# Mutating a nanobody against FlhE

The target is the flagellar protein FlhE from Pseudomonadaceae.

Target sequence: MPGRERASVPLQPPDLARERRLAEVRWRFSLAPSAQVRAWLCHPQRCIELPHNWGRSDALTGLDAGQPLWFRFRLAPRAEPQPVGAIELIVEYR

Starting nanobody, numbered sequentially rather than by an antibody scheme: QVQLVESGGGLVQAGGSLRLSCAASGSISDDDAMGWYRQAPGKQRELVAAIIVGGYITYADSVKGRFTLSRDNAKNTVYLQMNSLKPEDTAVYYCNVGFDGEYWGQGTQVTVSS

A model of the two together, with the target as the first chain:
């Protein structure tokens, strides 16, 4: 694959997440308006593709919340390198 | 296409050690997660340990300090060193690899007797 792939540093869960399960996640990150980037939010057991630079999902519900989460970004083929900034993640636990 | 071969399971007394190996054939990116999951009878499959993005290693709380995950990139192999085994560690252990965790091994039985 000729496109670039980039990942955030793994985001460590807070201590209060131990022995809990994930519920809804909400994310936001900054892209240039014309950016052609695919994004995923990953748990060791599953990654979900993020259709927009902000949103929410319950697709990780039930997974061990005591594990790190991280983002992966992949540029479209032939796309110019694009910065990704202001990465925010809000995690609900159950 | 990726093929996974697990080995190293067996029967061991509590307090003993085992070393599991998972050799991967085919194309695997250095950025793909590789790790071990286990499933005991009547329970759901759970994470044991994984190497994730950036080479970071994560462990389930129940195995921290007792299990050590390592990777030999030249052989596309991950190893799980399991020390201080407990009867609660009895399970089928599965290797899992891939961007979306799409490749699973056949499983290797680990049985820890009292």
């Amino acid at each position: 694959m000729p496109g670039r792939e980039r990942a955030s540093v793994p985001l460590q869960p807070p201590d209060l997440a131990r022995e809990r399960r994930l519920a809804e996640v909400r994310w936001r990150f900054s892209l240039a308006p014309s950016a052609q980037v695919r994004a995923w939010l990953c748990h060791p057991q599953r990654c979900i593709e993020l259709p927009h630079n902000w949103g929410r999902s319950d697709a990780l519900t039930g997974l061990d919340a005591g594990q790190p989460l991280w983002f992966r970004f992949r540029l479209a083929p032939r796309a110019e390198p694009q910065p990704v900034g202001a990465i925010e993640l809000i995690v609900e636990y159950r | 296409q990726v093929q996974l071969v697990e080995s190293g399971g067996g029967l061991v007394q509590a307090g003993g050690s085992l070393r599991l190996s998972c050799a991967a054939s085919g194309s695997i990116s250095d950025d793909d997660a590789m790790g071990w999951y286990r499933q005991a009878p009547g329970k759901q499959r759970e994470l044991v340990a994984a190497i994730i993005v950036g080479g970071y290693i994560t462990y389930a709380d129940s195995v921290k300090g007792r299990f050590t995950l390592s990777r030999d990139n030249a052989k596309n192999t991950v190893y799980l060193q399991m020390n201080s085994l407990k009867p609660e560690d009895t399970a089928v252990y599965y290797c899992n690899v891939g961007f979306d965790g799409e490749y699973w091994g056949q499983g290797t039985q680990v049985t820890v007797s009292s």

Every structure and outcome here comes from computation, and no affinity has been measured.

## Round 1: I52L

With I52L in CDR2, the nanobody is predicted to bind more weakly. I52 rests against the target's P10, P44, P68 and W70. Leucine is equally hydrophobic but branches farther from the backbone, and the model no longer places the nanobody reliably. We keep isoleucine.

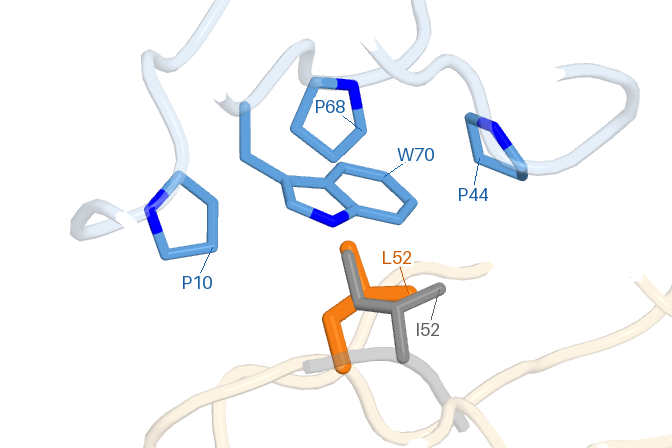
I52L beside target P10, P44, P68 and W70, with the old side chain gray, the new one orange and the target's residues blue. The close-ups each come from a single predicted structure, whose polar contacts are dashed; some don't hold up in repeat predictions, and the text doesn't count them.

## Round 2: D32Y

D32Y in CDR1 is predicted to bind more weakly than the parent sequence. The aspartate only grazes the target's R72, and the mutant's position is uncertain. Losing a negative charge near that arginine may matter, as may the ring's bulk. D32 stays.

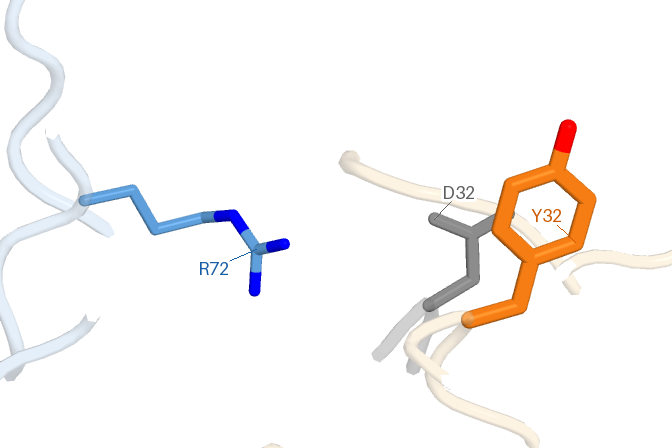
D32Y near target R72.

## Round 3: Y56L, T58I and D100L

Together, Y56L, T58I and D100L are predicted to bind far more weakly. Y56 covers the target's P10, T58 touches P44 and P68 and hydrogen-bonds to Q67, and D100 brushes C47. Isoleucine cannot make that side-chain hydrogen bond, but with three changes and no dependable model we cannot assign blame. All are dropped.

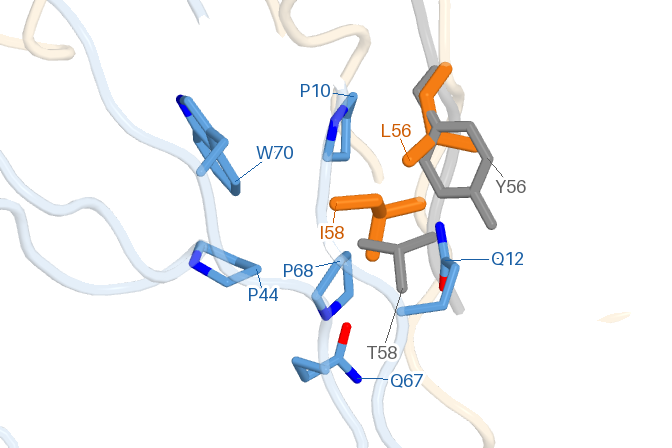
T58I and Y56L with target P10, Q12, P44, Q67, P68 and W70.

## Round 4: A33T, V53P and G54Y

Combining A33T, V53P and G54Y gives a nanobody predicted to bind far more tightly. Neither A33 nor G54 had a steady contact. Now T33 reaches the target's W70, while Y54 lies along S8, V9 and P10 and hydrogen-bonds to the A7 backbone. P53 keeps valine's contacts with target A7 and W70, gives up P10 and may stiffen CDR2. The credit belongs to the set, which becomes the parent sequence.

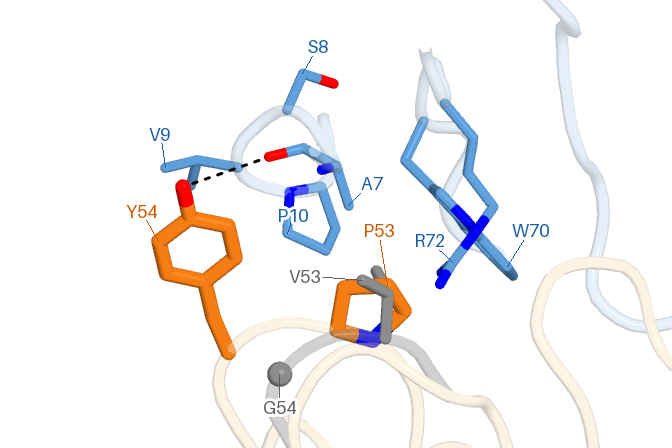
V53P and G54Y with target A7, S8, V9, P10, W70 and R72.

## Round 5: D31R, I52Y and F99W

The variant carrying D31R, I52Y and F99W is predicted to bind far more weakly. In the parent sequence, D31 and F99 both make backbone hydrogen bonds to the target's R72, F99 also touches W40 and R74, and I52 sits against P10, P68 and W70. All three replacements are bulkier, and no convincing complex emerges. None is kept.

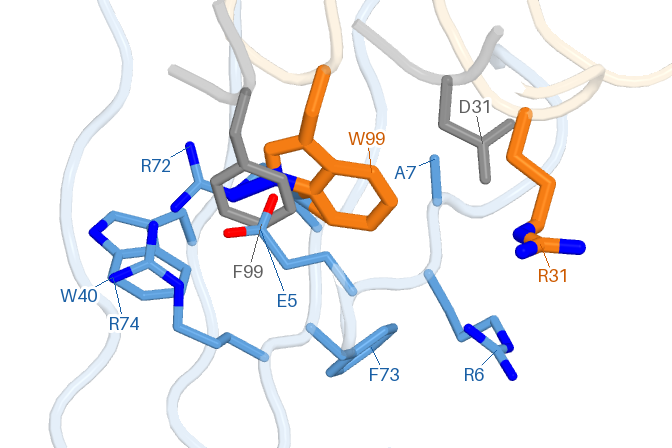
F99W and D31R with target E5, R6, A7, W40, R72, F73 and R74.

## Round 6: I52Y

On its own, I52Y is also predicted to bind far more weakly, so it could account for the previous result. The model again fails to settle on a placement. Probably the space between the target's P10, P68 and W70 is too small for a phenol ring. I52 remains.

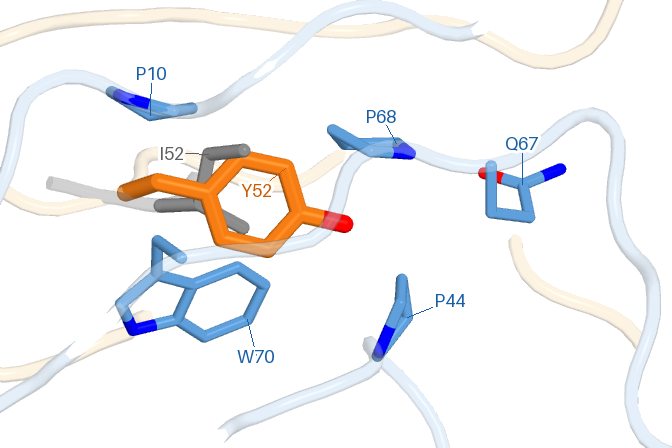
I52Y among target P10, P44, Q67, P68 and W70.

## Round 7: Y54S

Y54S is predicted to bind far more weakly, with no trustworthy docking. Serine keeps a hydroxyl but is presumably too short to reproduce tyrosine's hydrogen bond to the target's A7 backbone or to cover S8 through P10. This suggests Y54 supplies a real part of the gain in round 4, and we retain it.

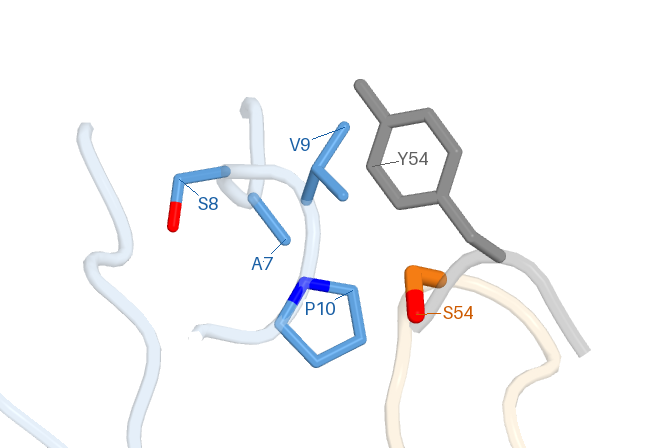
Y54S beside target A7, S8, V9 and P10.

## Round 8: T33Y

After T33Y, the nanobody is predicted to bind more weakly. The tyrosine touches the target's P44 and hydrogen-bonds to its backbone, but threonine's contact with W70 disappears. The new bond apparently does not repay that loss or the cost of fitting a ring here. T33 stays.

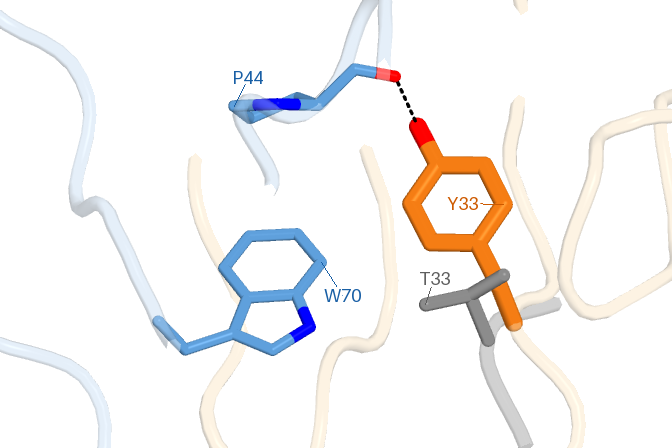
T33Y with target P44 and W70.

## Round 9: E102R

E102R in CDR3 is predicted to bind more tightly. Neither side chain contacts the target consistently, and binder F99 actually loses its contact with target E5, so the contacts do not explain the gain. A longer-range effect of reversing the charge is possible. R102 joins the parent sequence.

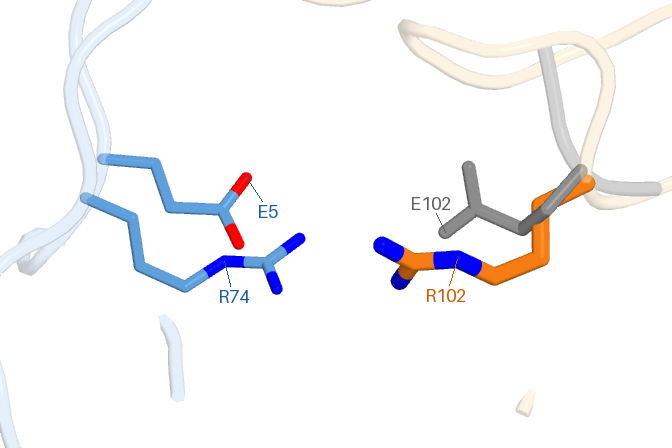
E102R with target E5 and R74.

## Round 10: F99W

Taken alone, F99W is predicted to bind about as tightly as the parent sequence. Tryptophan preserves the contacts with the target's W40, R72 and R74 and adds C47, but binder D32 loses the salt bridge it now makes with R72. The two effects may cancel, and we stay with phenylalanine.

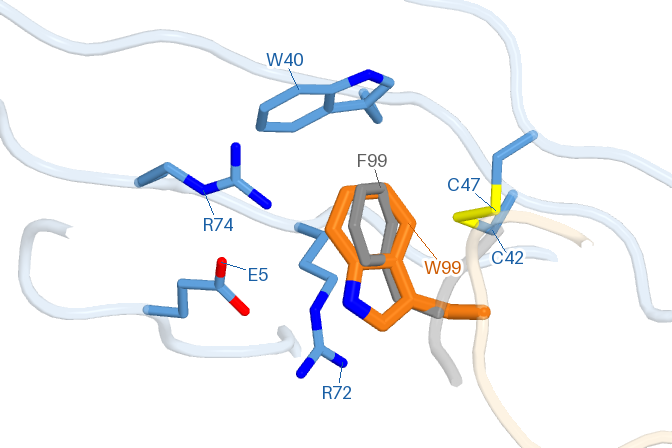
F99W with target E5, W40, C42, C47, R72 and R74.

## Round 11: P53N, Y54F and Y56H

With P53N, Y54F and Y56H, the nanobody is predicted to bind far more weakly. N53 gains hydrogen bonds to the target's R72 and S8 backbone, and H56 still meets P10. However, F54 lacks the hydroxyl and loses both the bond to target A7 and the contact with P10, while D32's salt bridge also goes. These losses may outweigh the new bonds, though no mutation is isolated. We discard the set.

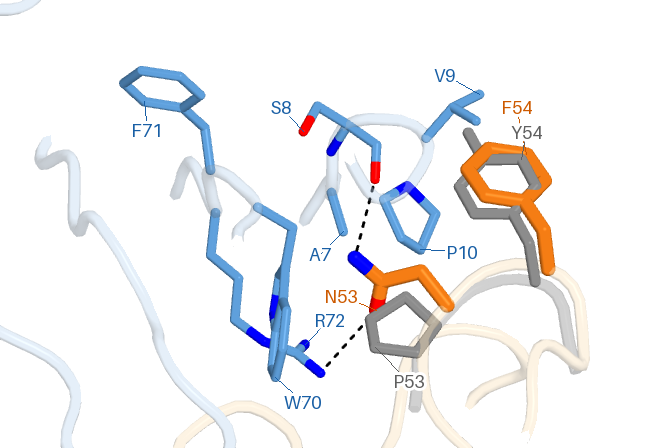
P53N and Y54F with target A7, S8, V9, P10, W70, F71 and R72.

## Round 12: G55D and G101D

The pair G55D and G101D is predicted to bind more tightly. Neither position touches the target steadily before or after, but CDR3 shifts its contacts. F99 trades target R74 for C47, D100 meets W40, and R102 hydrogen-bonds to the P44 backbone. Replacing flexible glycines may favor this loop arrangement. Both are carried forward.

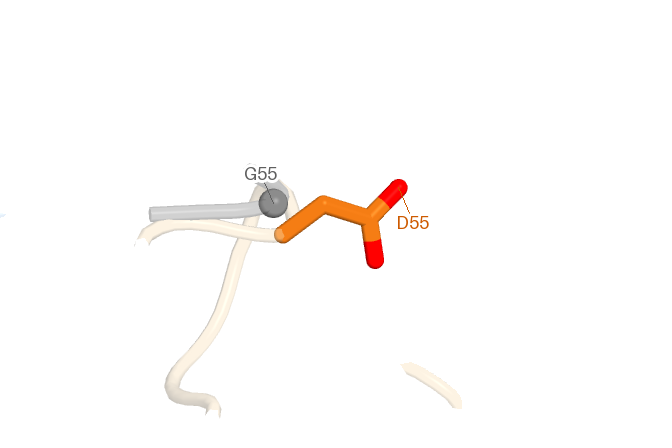
G55D, with no target residue close enough to be drawn.

## Round 13: D32N

D32N is predicted to bind more weakly. Asparagine is nearly the same shape as aspartate but neutral, and the salt bridge to the target's R72 vanishes, along with binder D31's backbone bond to R72. Taken with D32Y, this argues that charge matters here. We keep D32.

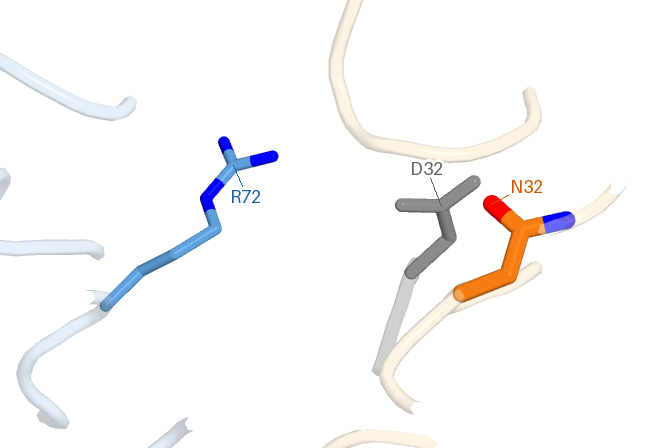
D32N beside target R72.

## Round 14: D31Y and P53L

Paired, D31Y and P53L are predicted to bind far more weakly. D31 had hydrogen-bonded to the target's A7 and R72, and P53 had nestled against A7 and W70. Two larger side chains may crowd this area, but the mutant's placement is too uncertain to tell. Neither is adopted.

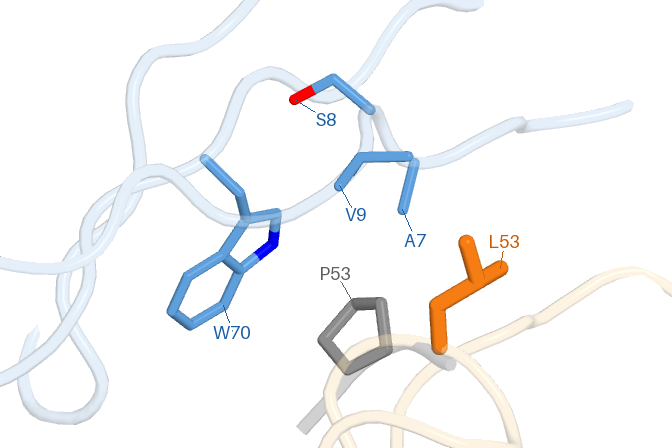
P53L with target A7, S8, V9 and W70.

## Round 15: P53A and F99Y

P53A with F99Y is predicted to bind far more weakly. A53 keeps the target's W70 but exchanges A7 for P10, while Y99 loses C47 and gains a hydrogen bond to R74. These modest shifts hardly explain so large a drop, though losing proline's rigidity could contribute. The parent sequence stands.

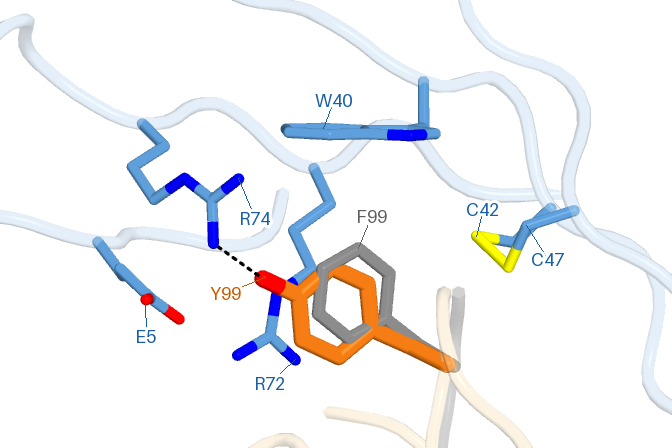
F99Y with target E5, W40, C42, C47, R72 and R74.

## Round 16: D31L

D31L is predicted to bind more tightly. Leucine gives up aspartate's hydrogen bond to the target's A7, keeps the backbone bond to R72, and lies against E5, R6 and R72. It probably suits the aliphatic stretches of these charged residues, and it removes a negative charge near E5. L31 enters the parent sequence.

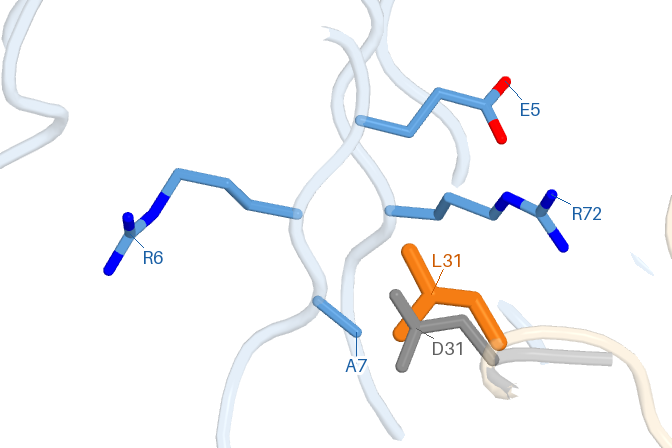
D31L with target E5, R6, A7 and R72.

## Round 17: Y56I

Y56I leaves predicted binding essentially unchanged. Isoleucine still touches the target's P10 but loses V9, while binder Y54 regains a contact with P10. A ring seems dispensable here, but with no advantage to switching, Y56 stays.

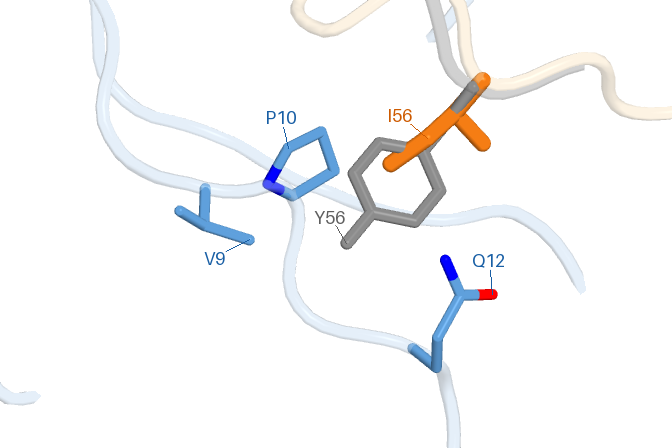
Y56I with target V9, P10 and Q12.

## Round 18: L31W, T33V and P53G

The combination of L31W, T33V and P53G is predicted to bind far more weakly. V33 touches the target's W70, but W31 and G53 hold no steady contacts, and binder Y54 loses target A7 and V9. The grip on the target's N-terminal segment appears to loosen, though we cannot say which mutation is responsible. All three are dropped.

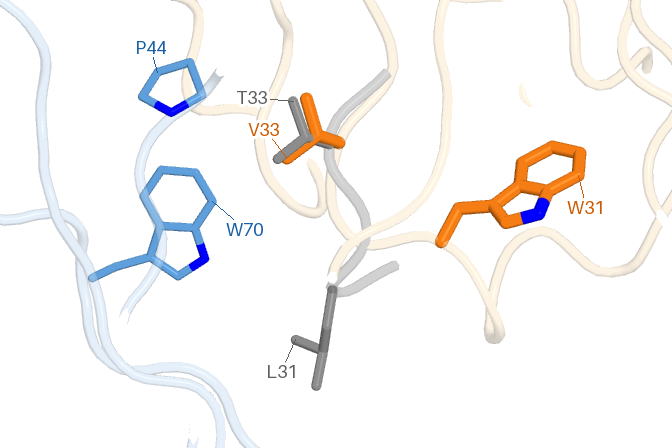
L31W and T33V with target P44 and W70, the old binder laid onto the new pose.

## Round 19: I52L

In this background, I52L is predicted to bind about as tightly as the parent sequence. Leucine keeps the target's P10, P68 and W70 and adds P44. The same mutation was unfavorable in round 1, so the contacts gained since may help accommodate it. We retain I52.

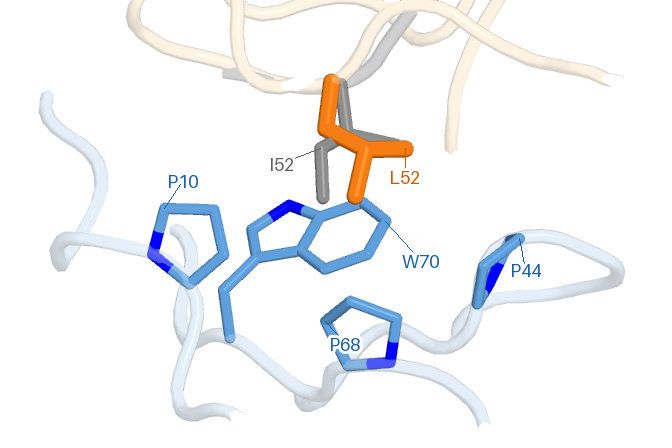
I52L among target P10, P44, P68 and W70.

## The resulting design

The best design comes from round 16 and carries D31L, A33T, V53P, G54Y, G55D, G101D and E102R. It is predicted to bind far more tightly than the starting nanobody, with a confidently modelled interface.

Its sequence: QVQLVESGGGLVQAGGSLRLSCAASGSISDLDTMGWYRQAPGKQRELVAAIIPYDYITYADSVKGRFTLSRDNAKNTVYLQMNSLKPEDTAVYYCNVGFDDRYWGQGTQVTVSS

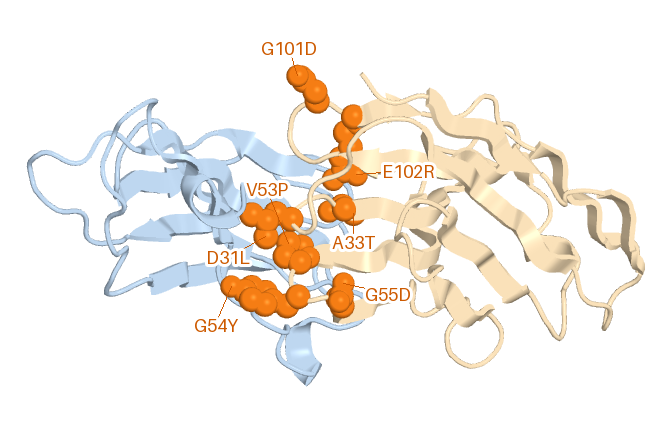
The whole final complex, with the target pale blue, the binder pale orange and side chains that differ from the start as orange spheres.

## What FlhE wants from a binder

The predictions favor a compact hydrophobic residue at binder position 52, against the target's P10, P68 and W70, and tyrosine at 54 to cover A7 through V9 and hydrogen-bond to the backbone. Proline at 53 accompanies the largest gain, and every variant replacing it fares much worse, though always alongside other mutations. Position 56 accepts tyrosine or isoleucine.

Around the target's R72, the models prefer leucine at binder position 31, aspartate at 32 for the salt bridge, and phenylalanine or tryptophan at 99, which also covers target W40. Arginine at 102 and the aspartate pair at 55 and 101 help for less certain reasons. Binder Y37, L47, T58 and Y59 maintain contacts around target P44 and Q67, though none is tested alone.

The computed results argue against tyrosine at binder positions 33 or 52, shrinking Y54 to serine, and neutralizing D32. They also caution against trading established contacts for new hydrogen bonds, which repeatedly appear in variants predicted to bind more weakly.